# Shaping a nanobody against ribosomal protein bS20

The target is small ribosomal subunit protein bS20 from Chelativorans sp.

Target sequence: MANTTSAKKAVRKIARRTAINKTRRSRVRTYVRKVEEAIASGDKGAAEAALKAAQPELMRAATRGVLHKNTAARKVSRLARRVKTLNA

Starting nanobody, numbered sequentially like the target: EVQLLESGGGEVQPGGSLRLSCAASGFTISSYGMSWYRQAPGKQREWVSTISIRGIIIYAESVKGRFTISRDNAKNTLYLQMSSLRAEDTAVYYCAKRDRYYEGGRPYYTTYWGQGTLVTVKP

Backbone model:
């Protein structure tokens, strides 16, 4: 049973942190989806603009532990390659 | 036949507003990504904004916060609401449709352009 003030405080802290991380994860997905949609449109200007906005969000998510740093870097690199292959 | 007809251009004072329209025929506007481009005198055509098939909207940094792209599927028309206009926004504005097709597993794009509508922001 939760039998101390410390245990009850810990439960509230974990719940708050979980909600914040869910929002952070959802934000990352939204930015990545925008890059993917812009690439699918074939519009290099749109894809470049979307990636420019997404890159700091991916790096921030890595800093916050929402993703591993290597995962964030790889996703940025792979998206950048796809954007670069679009013609204007 | 695919046709894109821009309208709504004109002269405006700095800080003013205009709404551009692009009437589409020969295709359903909601089935394609649609974009606005502009070309100032002596400059290369530059991208302004895109709305994707799924409604994802993206703006060039130079117009973000001042321009709004939208579409009206019932009228088969793309719009660009421009506000807080500046001298550097003076250009011919073009509506563009991008068609994606695949050849050898690679995506290729055909771009259809309208004739353009002139926007002049007076100094």
């Amino acid at each position: 049973m939760a039998n101390t003030t410390s245990a009850k405080k810990a439960v509230r802290k974990i719940a708050r942190r979980t909600a914040i991380n869910k929002t952070r994860r959802s934000r990352v997905r939204t930015y990545v989806r925008k890059v993917e949609e812009a690439i699918a449109s074939g519009d290099k200007g749109a894809a470049e603009a979307a990636l420019k906005a997404a890159q700091p969000e991916l790096m921030r998510a890595a800093t916050r532990g929402v993703l591993h740093k290597n995962t964030a870097a790889r996703k940025v690199s792979r998206l950048a390659r796809r954007v670069k292959t679009l013609n204007a | 036949e695919v046709q894109l007809l821009e309208s709504g251009g004109g002269e405006v004072q700095p800080g003013g507003s205009l709404r551009l329209s692009c009437a589409a025929s020969g295709f359903t506007i909601s089935s394609y990504g649609m974009s606005w481009y502009r070309q100032a005198p002596g400059k290369q055509r530059e991208w302004v904004s895109t709305i994707s098939i799924r409604g994802i909207i993206i703006y060039a940094e130079s117009v973000k916060g001042r321009f709004t792209i939208s579409r009206d599927n019932a009228k088969n028309t793309l719009y660009l609401q421009m506000s807080s206009l500046r001298a550097e926004d003076t250009a011919v504005y073009y509506c563009a449709k991008r068609d994606r097709y695949y050849e050898g597993g690679r995506p290729y794009y055909t771009t259809y352009w309208g004739q353009g509508t002139l926007v002049t922001v007076k100094p």

All structures and binding changes here are computed predictions, not laboratory observations.

## 1. S35L/S52K/R100L

Q: What happens with S35L/S52K/R100L, one swap in each of the binder's CDR loops?

A: The candidate ranks far lower than the start, which remains the parent sequence. Binder Ser35 and Ser52 normally hydrogen-bond to target Asp43 and Glu37, respectively, while Arg100 only grazes target Ala40. Losing those small hydroxyl side chains may be the cost, but the candidate yields no reliable complex to inspect.

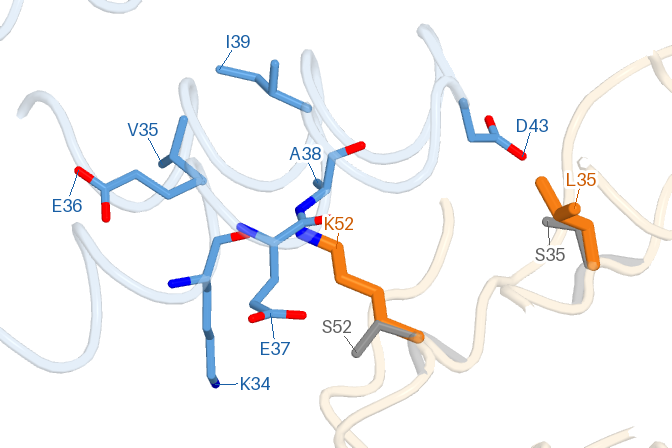
S35L/S52K overlaid on the earlier pose near target Glu37 and Asp43, with old side chains gray, new ones orange and target residues blue. Throughout, dashed lines are the polar contacts of just the one model drawn; the text follows the consensus of the predictions, so the two can differ.

## 2. I56V/I58F

Q: How does I56V/I58F, in CDR2, fare?

A: It is predicted to bind better and becomes the parent sequence. Binder Phe58 keeps isoleucine's contacts with target Ala38 and Ala46 and adds Lys34 and Ala50. The shorter Val56 lets go of target Lys34 but stays against Glu37. The ring probably covers this alanine-rich helical surface more fully, though the swaps are not separated here.

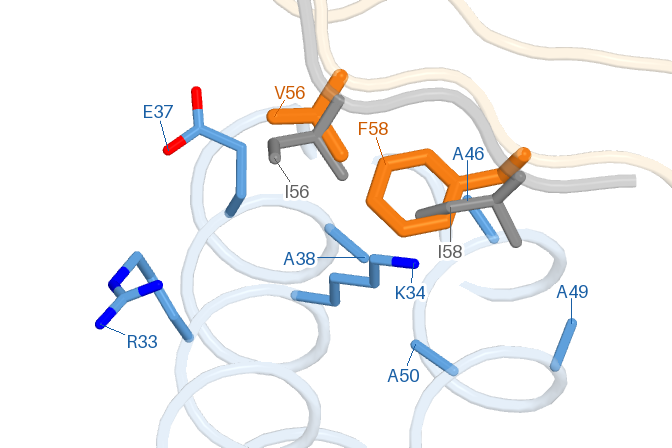
I56V/I58F beside target Lys34, Glu37, Ala38, Ala46 and Ala50.

## 3. G33Y

Q: What does G33Y do in CDR1?

A: The ranking hardly moves, and the swap is not kept. Binder Gly33 has no steady partner, whereas tyrosine rests against target Ala40 and Ser41, and framework Trp47 gains contact with target Asp43. Extra contact alone does not guarantee a better prediction.

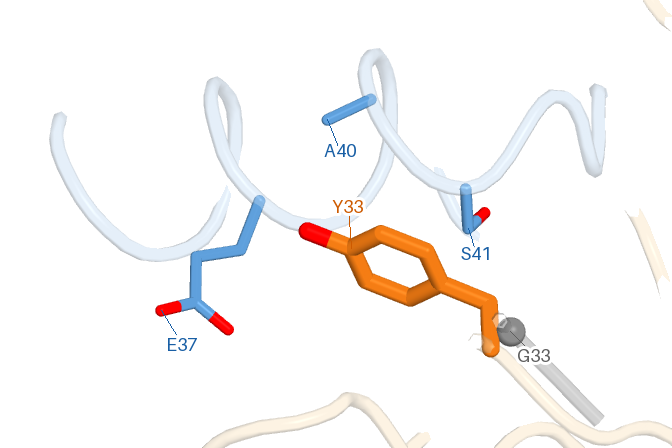
G33Y near target Glu37, Ala40 and Ser41.

## 4. F58Y/Y59K/R100N

Q: Where does F58Y/Y59K/R100N land?

A: It scores below the parent sequence and is dropped. Binder Tyr58 retains the ring's packing and hydrogen-bonds to the backbone of target Lys34, while Asn100 trades packing against target Ala40 for a bond to its backbone. Position 59 stays peripheral. However, binder Arg98 loses its salt bridge to target Asp43, which may outweigh the new bonds.

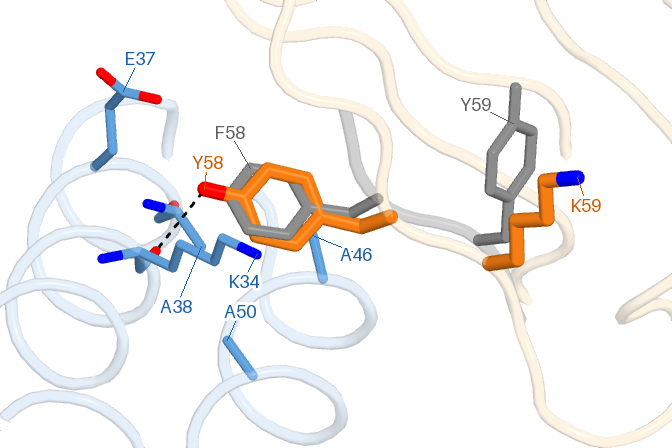
F58Y/Y59K with target Lys34, Ala38, Ala46 and Ala50.

## 5. S35N/F58I/R98M

Q: What follows from S35N/F58I/R98M?

A: Predicted binding is much worse, so the parent sequence stands. The swaps remove the binder's ring at 58 and replace Ser35 and Arg98, both polar partners of target Asp43. No dependable bound arrangement emerges, and the blame cannot be divided.

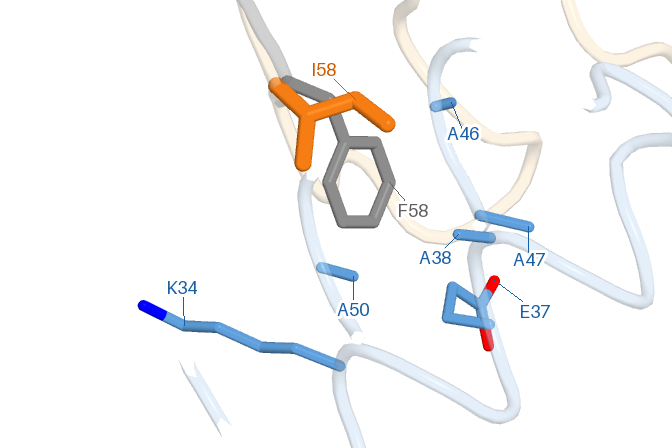
F58I overlaid on the earlier pose near target Lys34, Ala38, Ala46 and Ala50.

## 6. S52Y/V56L

Q: Suppose two CDR2 side chains grow, with S52Y/V56L?

A: This candidate ranks far lower and is set aside. Binder Tyr52 abandons serine's bond to target Glu37, bonding instead to Ser41 and touching Ala38 and Ala46. Position 56 shifts from target Glu37 to Lys34. Meanwhile, binder Phe58 loses target Ala38 and Arg98 loses its salt bridge, suggesting that the added bulk displaces useful contacts.

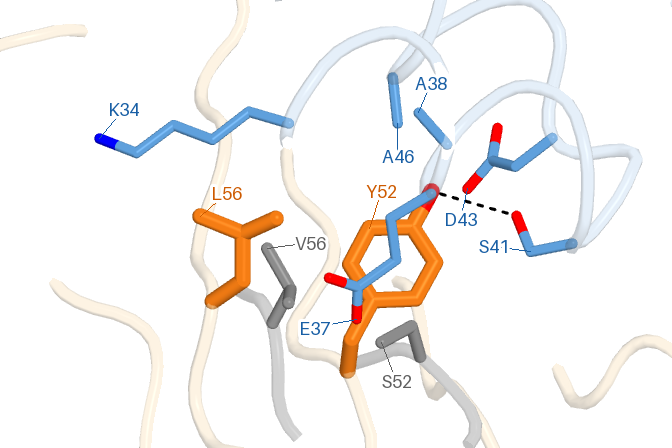
S52Y/V56L among target Lys34, Glu37, Ala38 and Ser41.

## 7. T50K/R98A

Q: What if T50K/R98A moves a positive charge from CDR3 to CDR2?

A: The pair is predicted to diminish binding sharply and is discarded. In the parent sequence, Thr50 hydrogen-bonds to target Asp43 and Arg98 pairs with its charge. The candidate cannot be placed with confidence, so lysine at 50 apparently does not substitute for that arrangement.

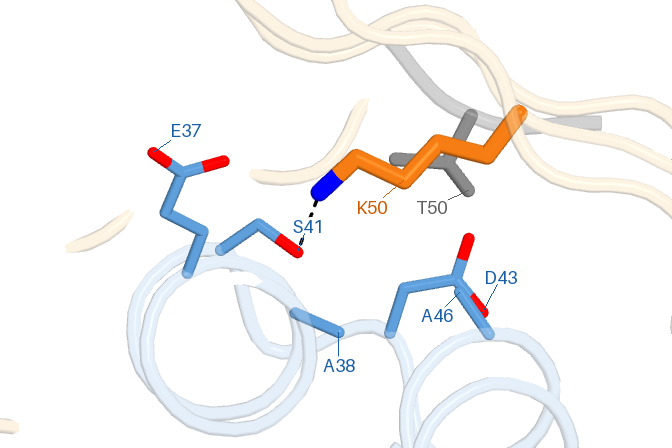
T50K near target Ser41, Asp43 and Ala46.

## 8. G104Y

Q: How does the binder respond to G104Y in CDR3?

A: It scores about level with the parent sequence, which stays. Neither glycine nor tyrosine makes lasting contact with the target, so the ring seems to have nothing to work on.

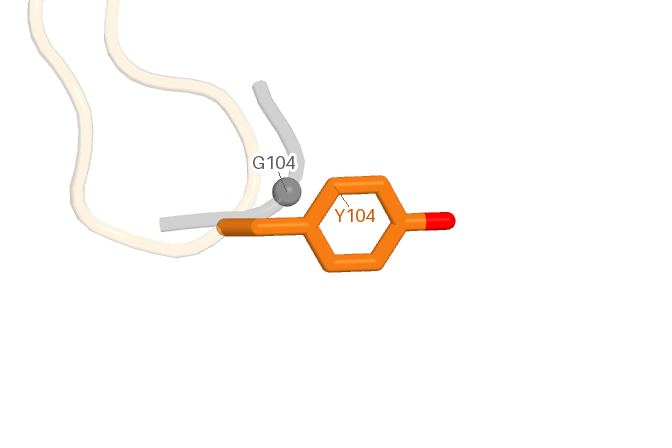
G104Y, with no target residue close enough to draw.

## 9. S31T/G33Y/I57T

Q: What comes of combining swaps in CDR1 and CDR2 as S31T/G33Y/I57T?

A: The candidate ranks higher and is the new parent sequence. Binder Tyr33 lies against target Glu37, Ala40 and Ser41, while positions 31 and 57 have no steady contact before or after. Binder Ser52 loses its bond to target Glu37, and Arg54 shifts its packing from that residue to target Arg33, despite their shared positive charge. Since G33Y alone is neutral, the threonines presumably contribute, perhaps through loop shape, but the contacts do not show how.

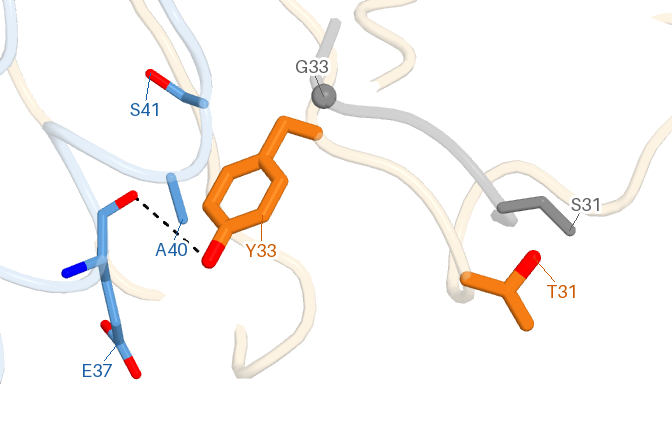
S31T/G33Y with target Glu37, Ala40 and Ser41.

## 10. Y33F/S52G/Y59W

Q: How does Y33F/S52G/Y59W compare?

A: It is predicted to bind worse and is not retained. Binder Phe33 touches the same target residues as tyrosine, Gly52 gives up a faint contact with target Glu37, and position 59 still only brushes target Ala49. These small differences leave the decline unexplained.

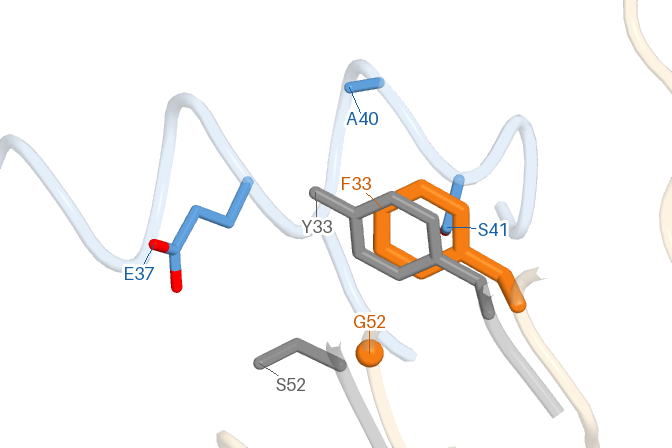
Y33F/S52G beside target Glu37, Ala40 and Ser41.

## 11. F58I

Q: What happens when F58I alone restores the original isoleucine?

A: The candidate scores far below the parent sequence, so Phe58 stays. Isoleucine holds target Ala38 and Ala46 but misses Lys34 and Ala50. Binder Ser52 regains its bond to target Glu37, yet Tyr37 and Arg98 each lose a contact. This isolated swap supports the idea that the ring's broader reach matters.

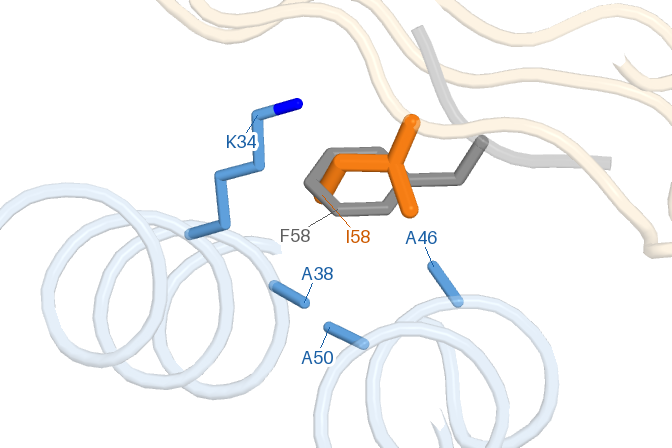
F58I facing target Lys34, Ala38, Ala46 and Ala50.

## 12. Y109R

Q: And Y109R, in CDR3?

A: It ranks lower, and tyrosine is kept. Binder Tyr109 hydrogen-bonds to the backbone of target Ile39 and lies against Ser41, Gly42 and Leu86. Arginine finds no stable contact, perhaps because this uncharged patch suits a rigid ring. New contacts from binder Tyr101 to target Ala40 and Leu86 evidently do not compensate.

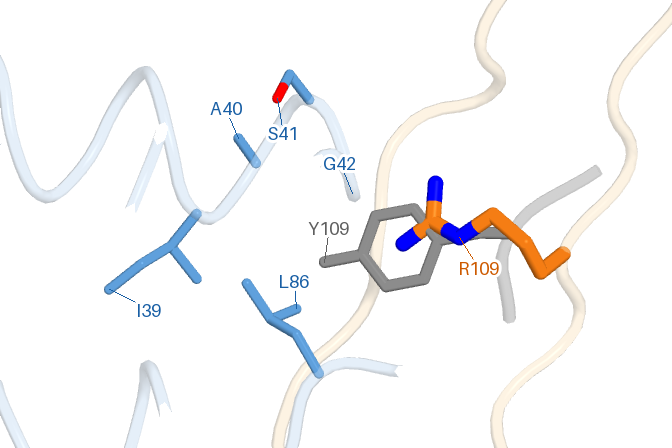
Y109R near target Ile39, Ser41, Gly42 and Leu86.

## 13. T111I

Q: Further along CDR3, what does T111I do?

A: The swap is predicted to boost binding and joins the parent sequence. Neither residue steadily touches the target, but nearby binder Tyr109 gains packing against target Ala40. Isoleucine may therefore act indirectly, by adjusting how the loop sits.

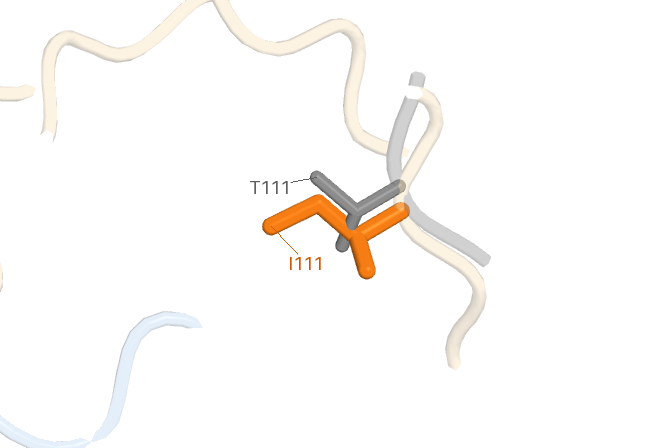
T111I, with no target residue within drawing range.

## 14. Y33H/F58W

Q: What about exchanging two rings, with Y33H/F58W?

A: This candidate scores below the parent sequence and is left behind. Binder Trp58 extends its coverage to target Glu37 and Ala49, but His33 keeps only target Ser41. Binder Arg54 also loses its salt bridge to target Glu37, although Ser52 bonds there again. Either swap could be responsible.

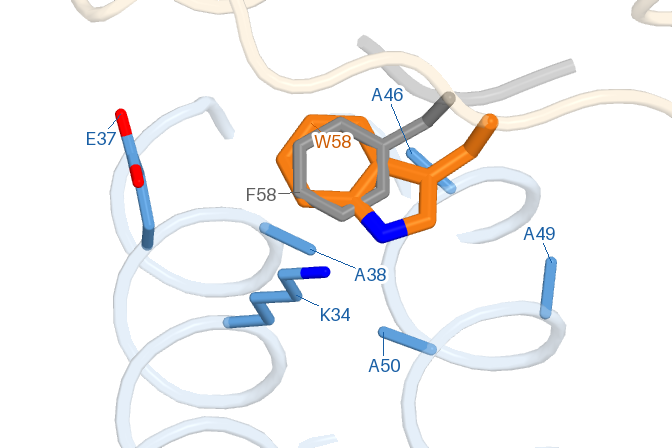
F58W against target Lys34, Glu37, Ala38, Ala46, Ala49 and Ala50.

## 15. R98L

Q: Taken alone, how does R98L in CDR3 perform?

A: It ranks far lower, leaving the parent sequence unchanged. Binder Arg98 bonds to the backbone of target Gly42 and forms a salt bridge with Asp43. Leucine's side chain can do neither, which may be why no convincing complex appears.

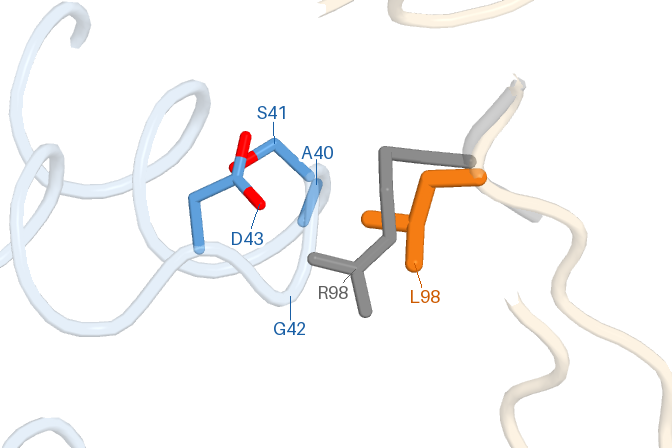
R98L overlaid on the earlier pose near target Gly42 and Asp43.

## 16. R98Y

Q: What does R98Y give at the same position?

A: Predicted binding is far worse, and arginine remains. Binder Tyr98 still rests against target Gly42 and Asp43, but without the hydrogen bond or salt bridge. Binder Tyr37 also loses its bond to target Asp43, and Tyr33 slips off target Glu37 and Ala40. Filling the space seems insufficient without arginine's polar chemistry.

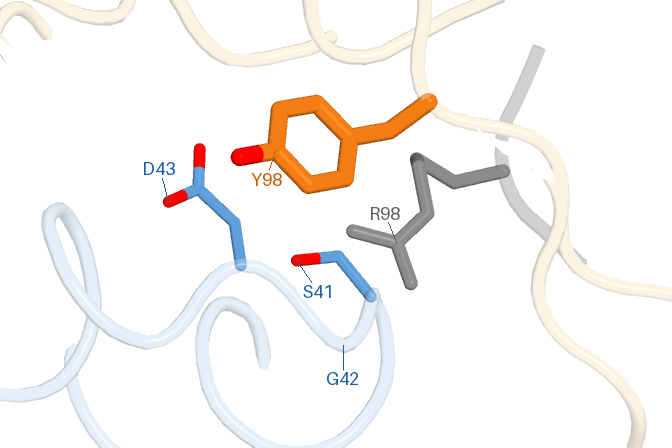
R98Y beside target Ser41, Gly42 and Asp43.

## What this target wants

The best design overall is candidate 13. It carries S31T/G33Y/I56V/I57T/I58F/T111I and ranks far higher than the start, with a confidently predicted interface.

Final sequence: EVQLLESGGGEVQPGGSLRLSCAASGFTISTYYMSWYRQAPGKQREWVSTISIRGVTFYAESVKGRFTISRDNAKNTLYLQMSSLRAEDTAVYYCAKRDRYYEGGRPYYTIYWGQGTLVTVKP

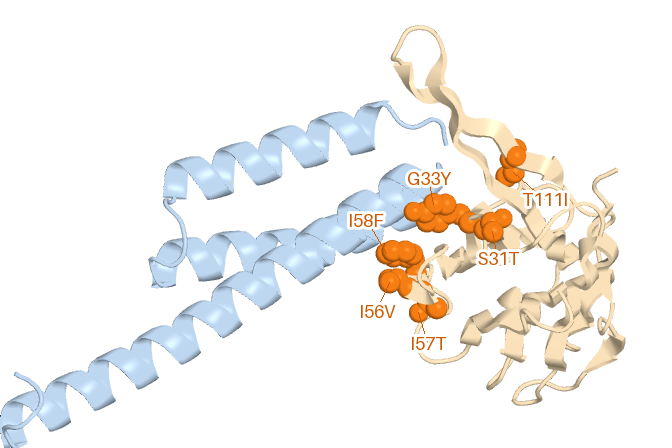
The final complex, with the target pale blue, the binder pale orange and side chains that differ from the start as orange spheres.

The predictions favor a polar surround for the target's loop residue Asp43: hydroxyls from binder Ser35, Tyr37 and Thr50, packing from Trp47, and the charge of Arg98. Every candidate replacing that arginine ranks far lower, whereas Ser35 and Thr50 are changed only alongside other swaps.

On the target's helices, they favor binder Phe58 across Lys34, Ala38, Ala46 and Ala50. Target Glu37 is met by binder Tyr33, a small Ser52 and a positive Arg54, while binder Tyr109 bonds to the backbone of target Ile39. Away from direct contact, the binder's Ile111 is favored, as are Thr31 and Thr57 in combination with Tyr33.

They argue against an uncharged residue at binder position 98, isoleucine at 58, arginine at 109 and, less certainly, bulk at 52. New contacts appear to be worth little when they cost the hold on target Asp43.